The binder covers an exposed strand edge on the BPL/LPL catalytic domain of octanoyltransferase from Brucella melitensis biotype 1, together with the nonpolar patches beside that strand and a nearby arginine-rich stretch.

The target sequence is: GTASELVWLVEHPPLYTAGTSANAEDLLTPDRFPVFNTGRGGEYTYHGPGQRVAYVMLDLKRRREDVRAFVASLEQWIIETLAAFNIKGERREDRVGVWVVRPEKPRLADGSMCEDKIAAIGIRLRRWVSFHGIAINVEPDLSHYGGIVPCGISEHGVTSLVDLGLPVTMGDVDVALGKAFESVFGPRQ

The starting design is a 63-residue minibinder: DIEFIVISKGRFYVPNGDEDKYTFIAVNGGKISELEFTDEDFDKYSVSEIIEKIKEFIKANEQ

Backbone model:
């Protein structure tokens, strides 16, 4: 028979998480919010009200046993979700996550346009079953990112759908996430 | 089957502790509930059984 799979949409109180690559020096305000060590890949990140977390528990043995392909699918899922709001989310080969170009902000030192992270991806696999997932910034208090230095974010900022000027809600994003999920991963229950 | 569950008001915490454990904590009205899986559980239970236990935990703590 078909094994159960689960996508769990959560909104956390303010907290920081440390992934397996986290360096203690990147936690700048260790007493501000609770800090959790986790088994996901990556470094520090922030979760809090206004950020949609989706924990993704898929059985990759029944789909495709390819971690890179799975991460690319998570990126595509986020990109298609953002497209519902006319936001172009982009991948980068050198940094995991989904990024938005900010032409209105000052250019980087190398002359390229400023890019802000709008969504994070971090996963852990066990026996080809995924755990953890994605986080999309809808309307979080972005100042809370100031308590950490995530790798890559020291050169790049963070943004959210509301910071980009869009009057969208968590519920609007949840609807778009569901539709985009079916496009990328197949039908929901 | 892929199930989508949306929880807008429950207090859930990310898994805590060691890399060899998966812990889910729910706090509702002062009540603390915990679900934990170890490496032994992944040997003992099928993937479907583990996911169903997670679904049951979420549903029991949505209020």
């Amino acid at each position: 028979g078909t094994a159960s799979e689960l996508v769990w949409l959560v909104e956390h109180p303010p907290l920081y998480t440390a992934g397996t690559s986290a360096n203690a020096e990147d936690l700048l305000t260790p007493d501000r919010f609770p800090v959790f060590n986790t088994g996901r890949g990556g470094e520090y990140t922030y979760h809090g009200p206004g950020q949609r977390v989706a924990y993704v528990m898929l059985d990759l043995k029944r789909r495709r046993e390819d971690v890179r392909a799975f991460v690319a699918s998570l990126e595509q899922w986020i990109i298609e979700t953002l497209a519902a709001f006319n936001i172009k989310g982009e991948r980068r080969e050198d940094r995991v996550g989904v990024w938005v170009v900010r032409p209105e902000k000052p250019r980087l030192a190398d002359g390229s346009m400023c890019e802000d992270k709008i969504a994070a991806i971090g996963i852990r696999l066990r026996r080809w079953v995924s755990f953890h997932g994605i986080a999309i910034n809808v309307e979080p208090d972005l100042s809370h990112y100031g308590g950490i230095v995530p790798c890559g974010i020291s050169e790049h900022g963070v943004t959210s759908l509301v910071d980009l000027g869009l009057p969208v809600t968590m519920g609007d994003v949840d609807v778009a996430l569901g539709k985009a999920f079916e496009s990328v991963f197949g039908p929901r229950q | 089957d892929i199930e989508f569950i949306v929880i807008s008001k429950g207090r859930f915490y990310v898994p805590n502790g060691d890399e060899d454990k998966y812990t889910f904590i729910a706090v509702n009205g002062g009540k603390i509930s915990e679900l934990e899986f170890t490496d032994e559980d992944f040997d003992k239970y099928s993937v479907s059984e583990i996911i169903e236990k997670i679904k049951e935990f979420i549903k029991a703590n949505e209020q």

Every structure and binding outcome here is computed from a model of the interface rather than measured. At the start, the binder's first strand pairs with the backbone of target Glu5, Val7 and Leu9, while binder Ile2 and Phe4 rest against target Phe181. The other strands and the helices cover target residues including Trp8, Phe36, Arg126 and Phe131. Each step applies one or more edits to the running best binder.

The first step makes Y22V, and predicted affinity rises. In the binder's third strand, tyrosine hydrogen-bonds to target Arg124 and lies against Arg124, Arg126 and Phe131; valine keeps only the Arg126 and Phe131 contacts. Binder Phe24 now reaches target Phe131 and binder Phe42 reaches target Arg127, so the smaller side chain may let its neighbours settle closer. The edit is carried forward.

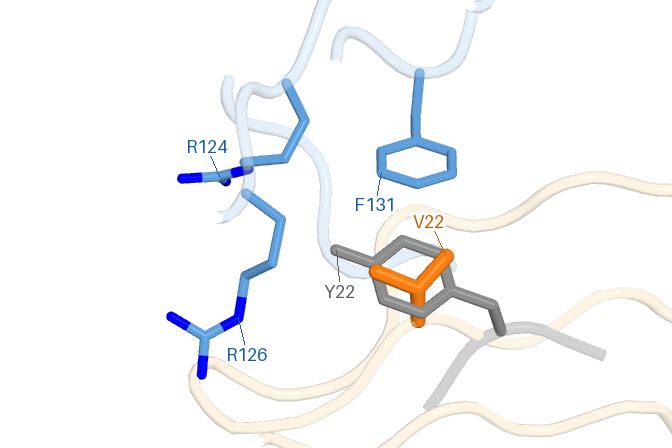
Y22V is shown beside target Arg124, Arg126 and Phe131, with the old side chain gray, the new one orange and target residues blue. Each close-up shows one of several predicted models, with close polar atoms joined by dashes; some don't hold up in repeat predictions, and the text doesn't count them.

With I2Q, predicted affinity falls sharply. Isoleucine in the first strand sits against target Glu5 and Phe181, whereas the glutamine variant cannot be placed reliably on the target. A flexible polar side chain probably suits this site less well than a beta-branched one, which forks close to the backbone and favors strand geometry.

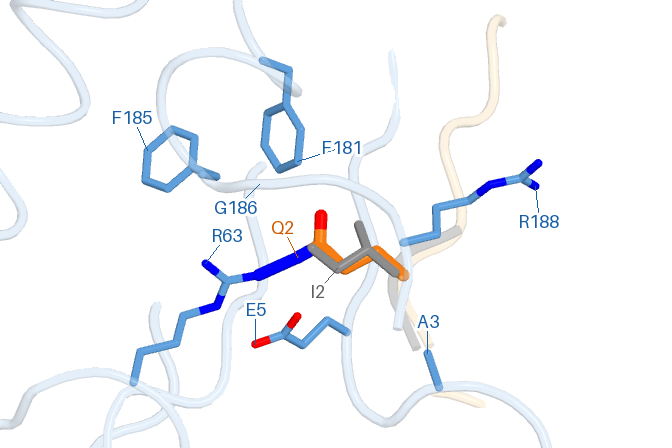
I2Q is shown with target Glu5, Arg63, Phe181 and Arg188.

D1S leaves predicted affinity about the same. The binder's first residue keeps its backbone pairing with target Glu5 and its contact with Gln189, and adds a backbone bond to target Ala3. Its negative charge appears dispensable, but the edit is not kept at this step.

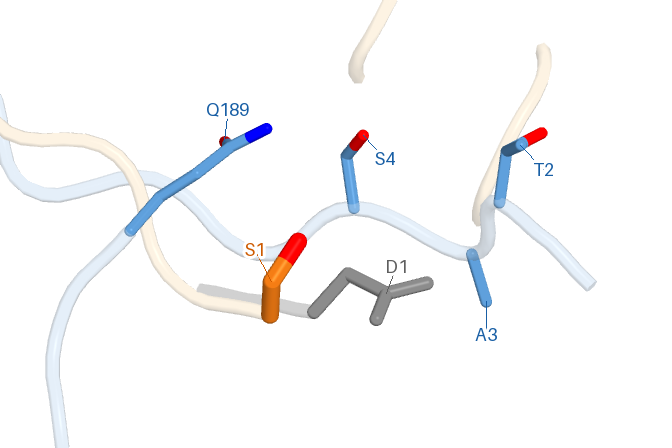
D1S is shown among target Thr2, Ala3, Ser4 and Gln189.

Combining D1S, I2T and F12L is expected to help. Binder Ser1 now only grazes the target. Binder Thr2, beta-branched like isoleucine, stays against target Phe181 while adding a hydrogen bond to Glu5 and contact with Leu6. In the second strand, phenylalanine's contacts with target Trp8 and His12 give way to leucine lying against target Phe36. No single edit can be credited, and all three enter the running best.

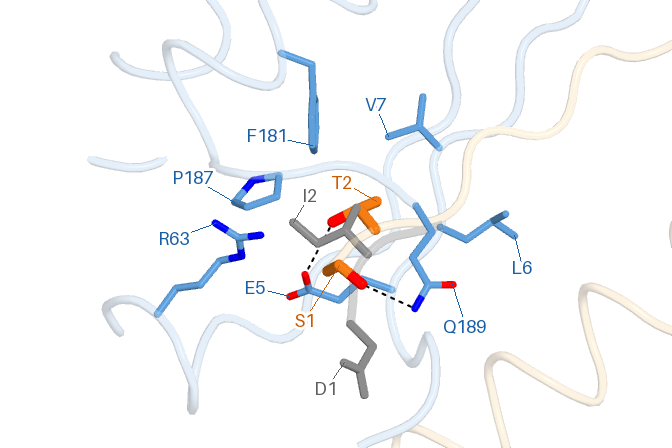
I2T and D1S are shown with target Glu5, Leu6, Phe181, Pro187 and Gln189.

The next step joins I7S, V14L and N16K, and predicted affinity rises markedly. Binder Ser7 preserves the backbone pairing with target Leu9 and replaces isoleucine's nonpolar packing with a hydrogen bond to target Trp8. Binder Leu14 meets target Phe36 as valine does, and binder Lys16, like asparagine, scarcely reaches the target. A small hydroxyl partner for the tryptophan is a plausible source of the gain, although it is not tested alone. All three edits are retained.

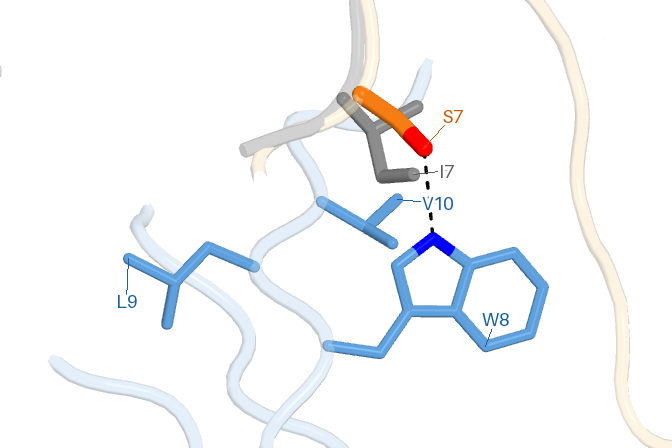
I7S is shown beside target Trp8, Leu9 and Val10.

Together, T2E, Y13R and I51W are expected to hurt badly. The binder adopts a different pose: its residue 2 leaves target Glu5 and Phe181 for Arg127 and Trp128, and its residue 13 leaves target Trp8 to hydrogen-bond with Thr20. Binder Trp51, in the second helix, stays near target Ser4 and Met57 but spreads onto Val129 and Phe131. New charges at packed positions, added bulk or both may disrupt the original fit.

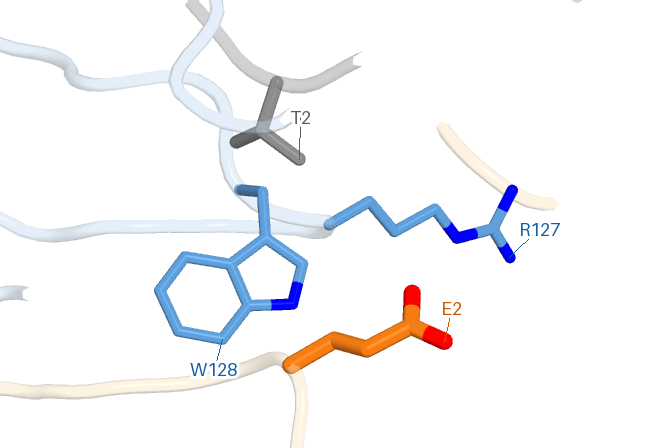
T2E is shown with target Arg127 and Trp128.

S1D, which restores the original first residue, makes no appreciable difference to predicted affinity. Aspartate touches target Arg188 and Gln189 where serine touches Pro187. Even beside an arginine the charge brings no evident benefit, and serine stays.

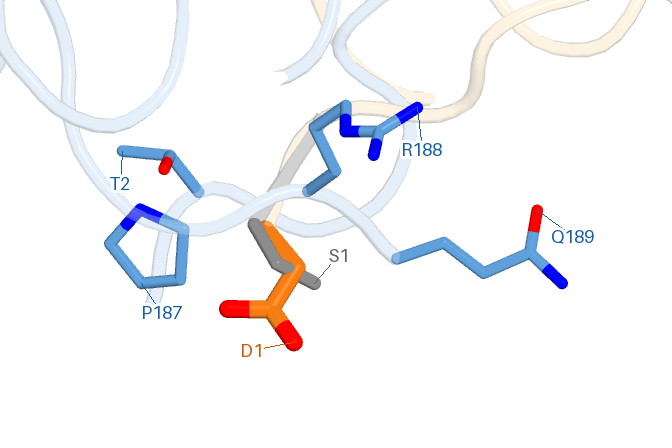
S1D is shown near target Thr2, Pro187, Arg188 and Gln189.

After F4N, K21Q and V22W, predicted affinity falls steeply. In the running best, binder Phe4 fills a largely nonpolar site formed by target Val7, Leu9, Gly178, Phe181 and Arg188. The backbone of binder Lys21 bonds to target Arg124, and binder Val22 touches target Phe131. The variant has no dependable bound arrangement to compare. Losing the aromatic ring at position 4 is a likely cause, though renewed bulk at position 22 could also contribute.

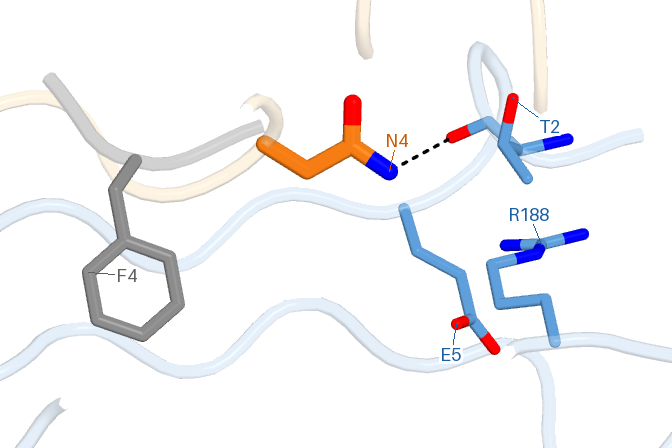
F4N is shown with target Thr2, Glu5 and Arg188.

Y13F is expected to be neutral. Either ring in the binder's second strand lies against target Trp8, and a backbone hydrogen bond to target His12 disappears without net cost. The tyrosine hydroxyl seems unnecessary, and the running best is unchanged.

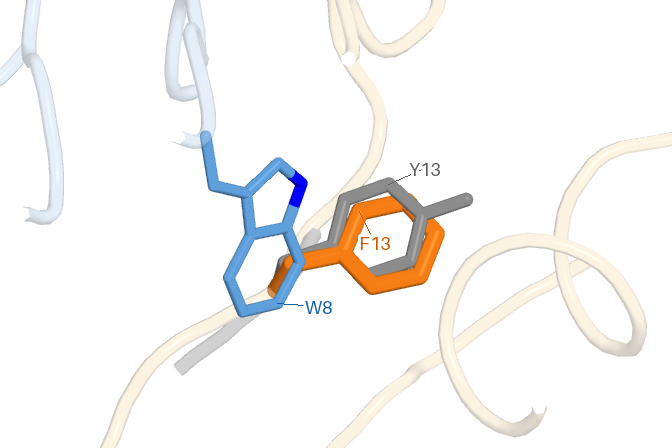
Y13F is shown beside target Trp8.

With D43Y, predicted affinity holds steady. This residue in the binder's first helix trades a salt bridge to target Arg127 for a hydrogen bond and packing with the same arginine. Arginine can partner both carboxylates and aromatic rings, which may explain the even exchange. Aspartate remains.

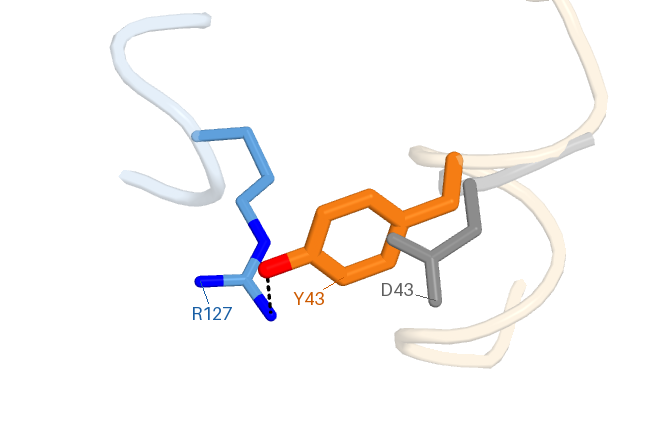
D43Y is shown beside target Arg127.

A step combining S7M, Y13D and E52Y brings a large fall in predicted affinity. Binder Met7 touches target Trp8 but lacks serine's hydrogen bond, while binder Asp13 leaves that tryptophan for target Phe36. In the second helix, Tyr52 loses glutamate's hydrogen bond to target Ser4 and finds no lasting partner. A poorer fit around target Trp8 could explain much of the loss, but the effects cannot be separated.

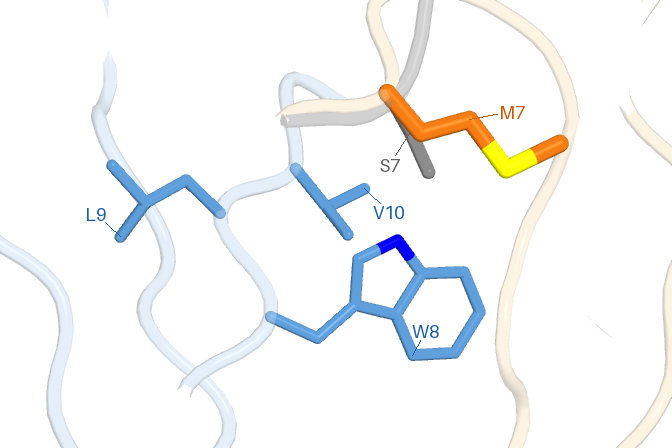
S7M is shown with target Trp8, Leu9 and Val10.

E3Y leaves predicted affinity essentially level. Tyrosine adds contact with target Leu6 and preserves the backbone bonds to target Glu5 and Val7. This first-strand position appears to work mainly through its backbone, and the edit is not adopted.

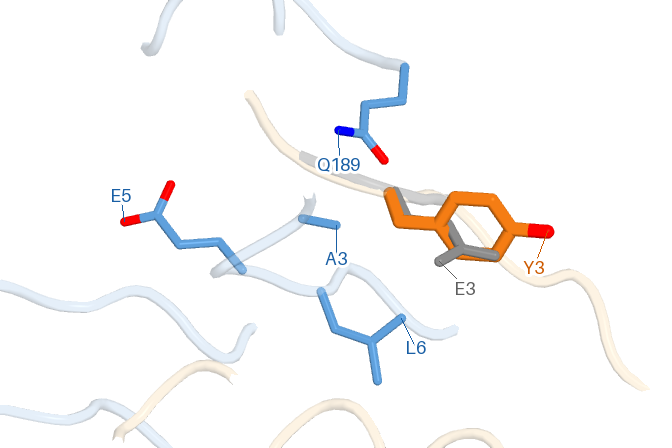
E3Y is shown among target Ala3, Glu5, Leu6 and Gln189.

S1Y is expected neither to help nor to hurt. Tyrosine still touches target Pro187, and its backbone gains bonds to target Ser4 and Glu5. The similar results for aspartate, serine and tyrosine suggest an adaptable chain end. The running best keeps serine.

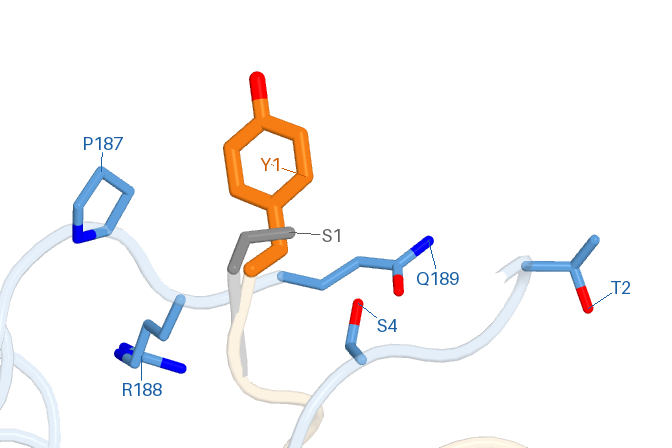
S1Y is shown near target Ser4, Pro187, Arg188 and Gln189.

For T2V, predicted affinity is about unchanged. Valine gives up the hydrogen bond to target Glu5, but maintains packing with Glu5, Leu6 and Phe181 and also reaches target Leu58. Threonine is retained, though its branched shape, shared with valine and isoleucine, probably matters more than its hydroxyl.

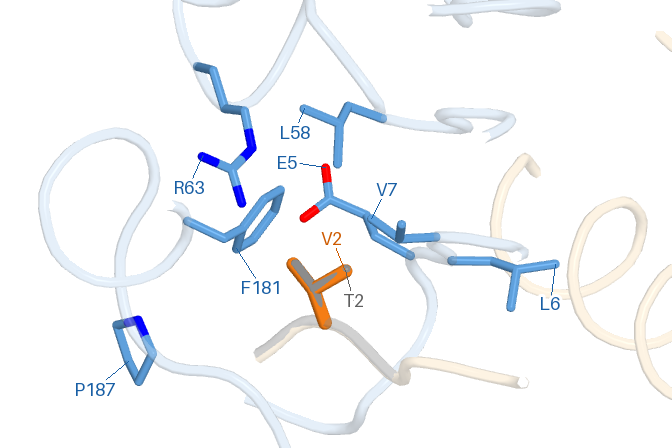
T2V is shown with target Glu5, Leu6, Leu58 and Phe181.

The combination of L12W, E19D and F42I is expected to hurt. Binder Trp12 adds target His12 to its contacts with Pro13 and Phe36, and the backbone of binder Asp19, in a loop, bonds to target Arg124 as well as Arg126. However, Ile42 in the binder's first helix lacks phenylalanine's contact with target Phe131, and binder Lys9 loses its salt bridge to target Glu11. These losses may outweigh the additions, and the edits are dropped.

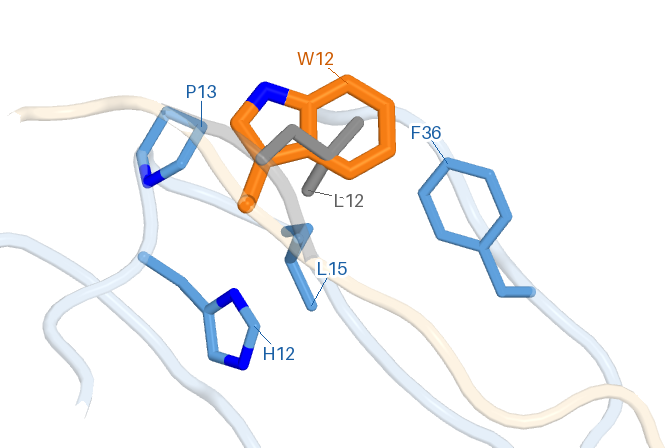
L12W is shown among target His12, Pro13, Leu15 and Phe36.

With P15I, predicted affinity rises. Isoleucine keeps proline's contacts with target Tyr55 and His132 and extends to target Trp8. It probably fills this aromatic site more fully, and may also suit the binder's second strand better than proline, which lacks a backbone hydrogen-bond donor. The edit joins the running best.

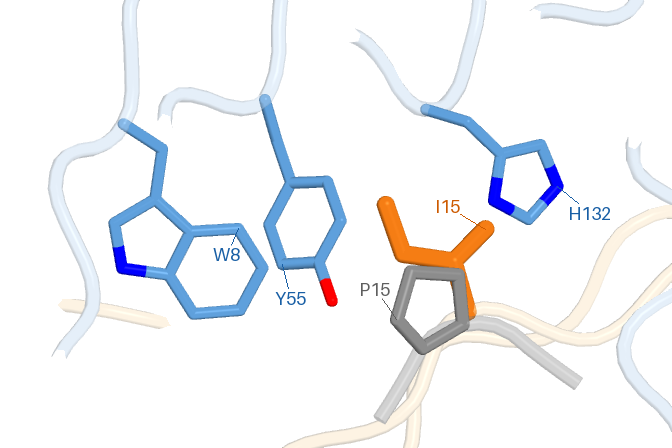
P15I is shown with target Trp8, Tyr55 and His132.

D18Y, F24W and S48L together are expected to hurt considerably. Binder residue 18 keeps its backbone bonds to target Arg124 and Arg126, and binder Trp24 adds target Met57 to its contacts with Trp8 and Phe131. Binder Leu48 still touches target Ser4 but loses serine's hydrogen bond to that residue's backbone, while the binder's first residue loses its earlier backbone pairings and shifts to new partners. Crowding by larger side chains is possible, but the contacts do not clearly explain so large a loss. The edits are discarded.

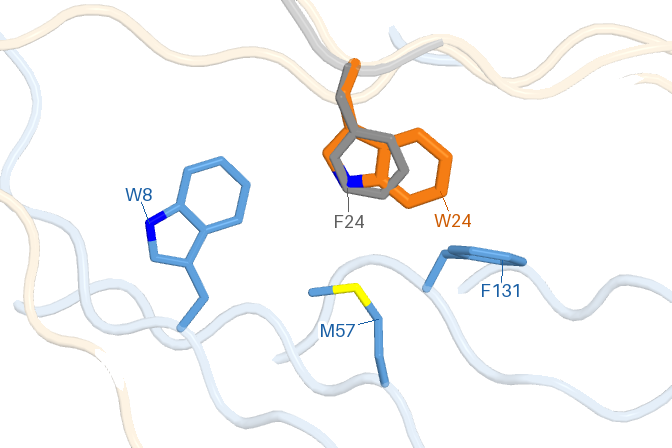
F24W is shown beside target Trp8, Met57 and Phe131.

The best design overall carries D1S, I2T, I7S, F12L, V14L, P15I, N16K and Y22V. Its interface is modelled with confidence, and its predicted affinity is far above that of the starting design.

Its sequence is: STEFIVSSKGRLYLIKGDEDKVTFIAVNGGKISELEFTDEDFDKYSVSEIIEKIKEFIKANEQ

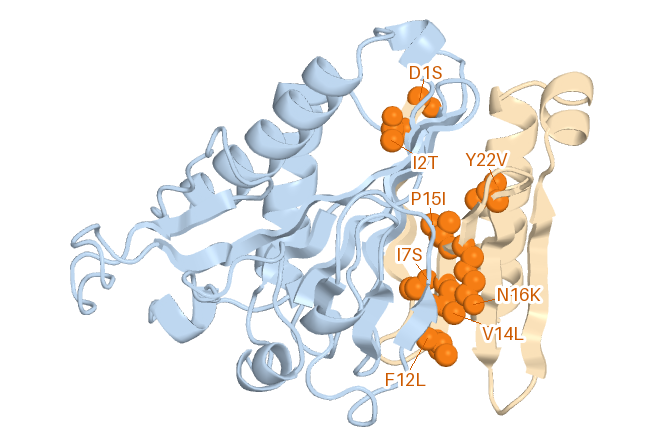
The whole final complex is shown with the target pale blue, the binder pale orange and side chains that differ from the start as orange spheres.

Against this target, the predictions favor a binder strand paired with the backbone of target Glu5, Val7 and Leu9. On that strand they favor a beta-branched residue at position 2 and, judging from a combined step, phenylalanine at position 4, both against target Phe181. Around target Trp8, the preferred binder has isoleucine at position 15, an aromatic ring at 13 and a small hydrogen-bonding residue at 7, although serine's benefit is seen only alongside other edits. Valine is favored over tyrosine at binder position 22, beside target Phe131, and binder leucines 12 and 14 cover target Phe36. Binder positions 1, 3 and 43 tolerate the alternatives tried.

The predictions argue against long polar side chains at binder position 2. Less certainly, because the edits come in groups, they also disfavor charge at binder position 13, loss of the ring at 42, tryptophan at already packed positions, and removal of the hydrogen bonds from binder Ser48 and Glu52 to target Ser4.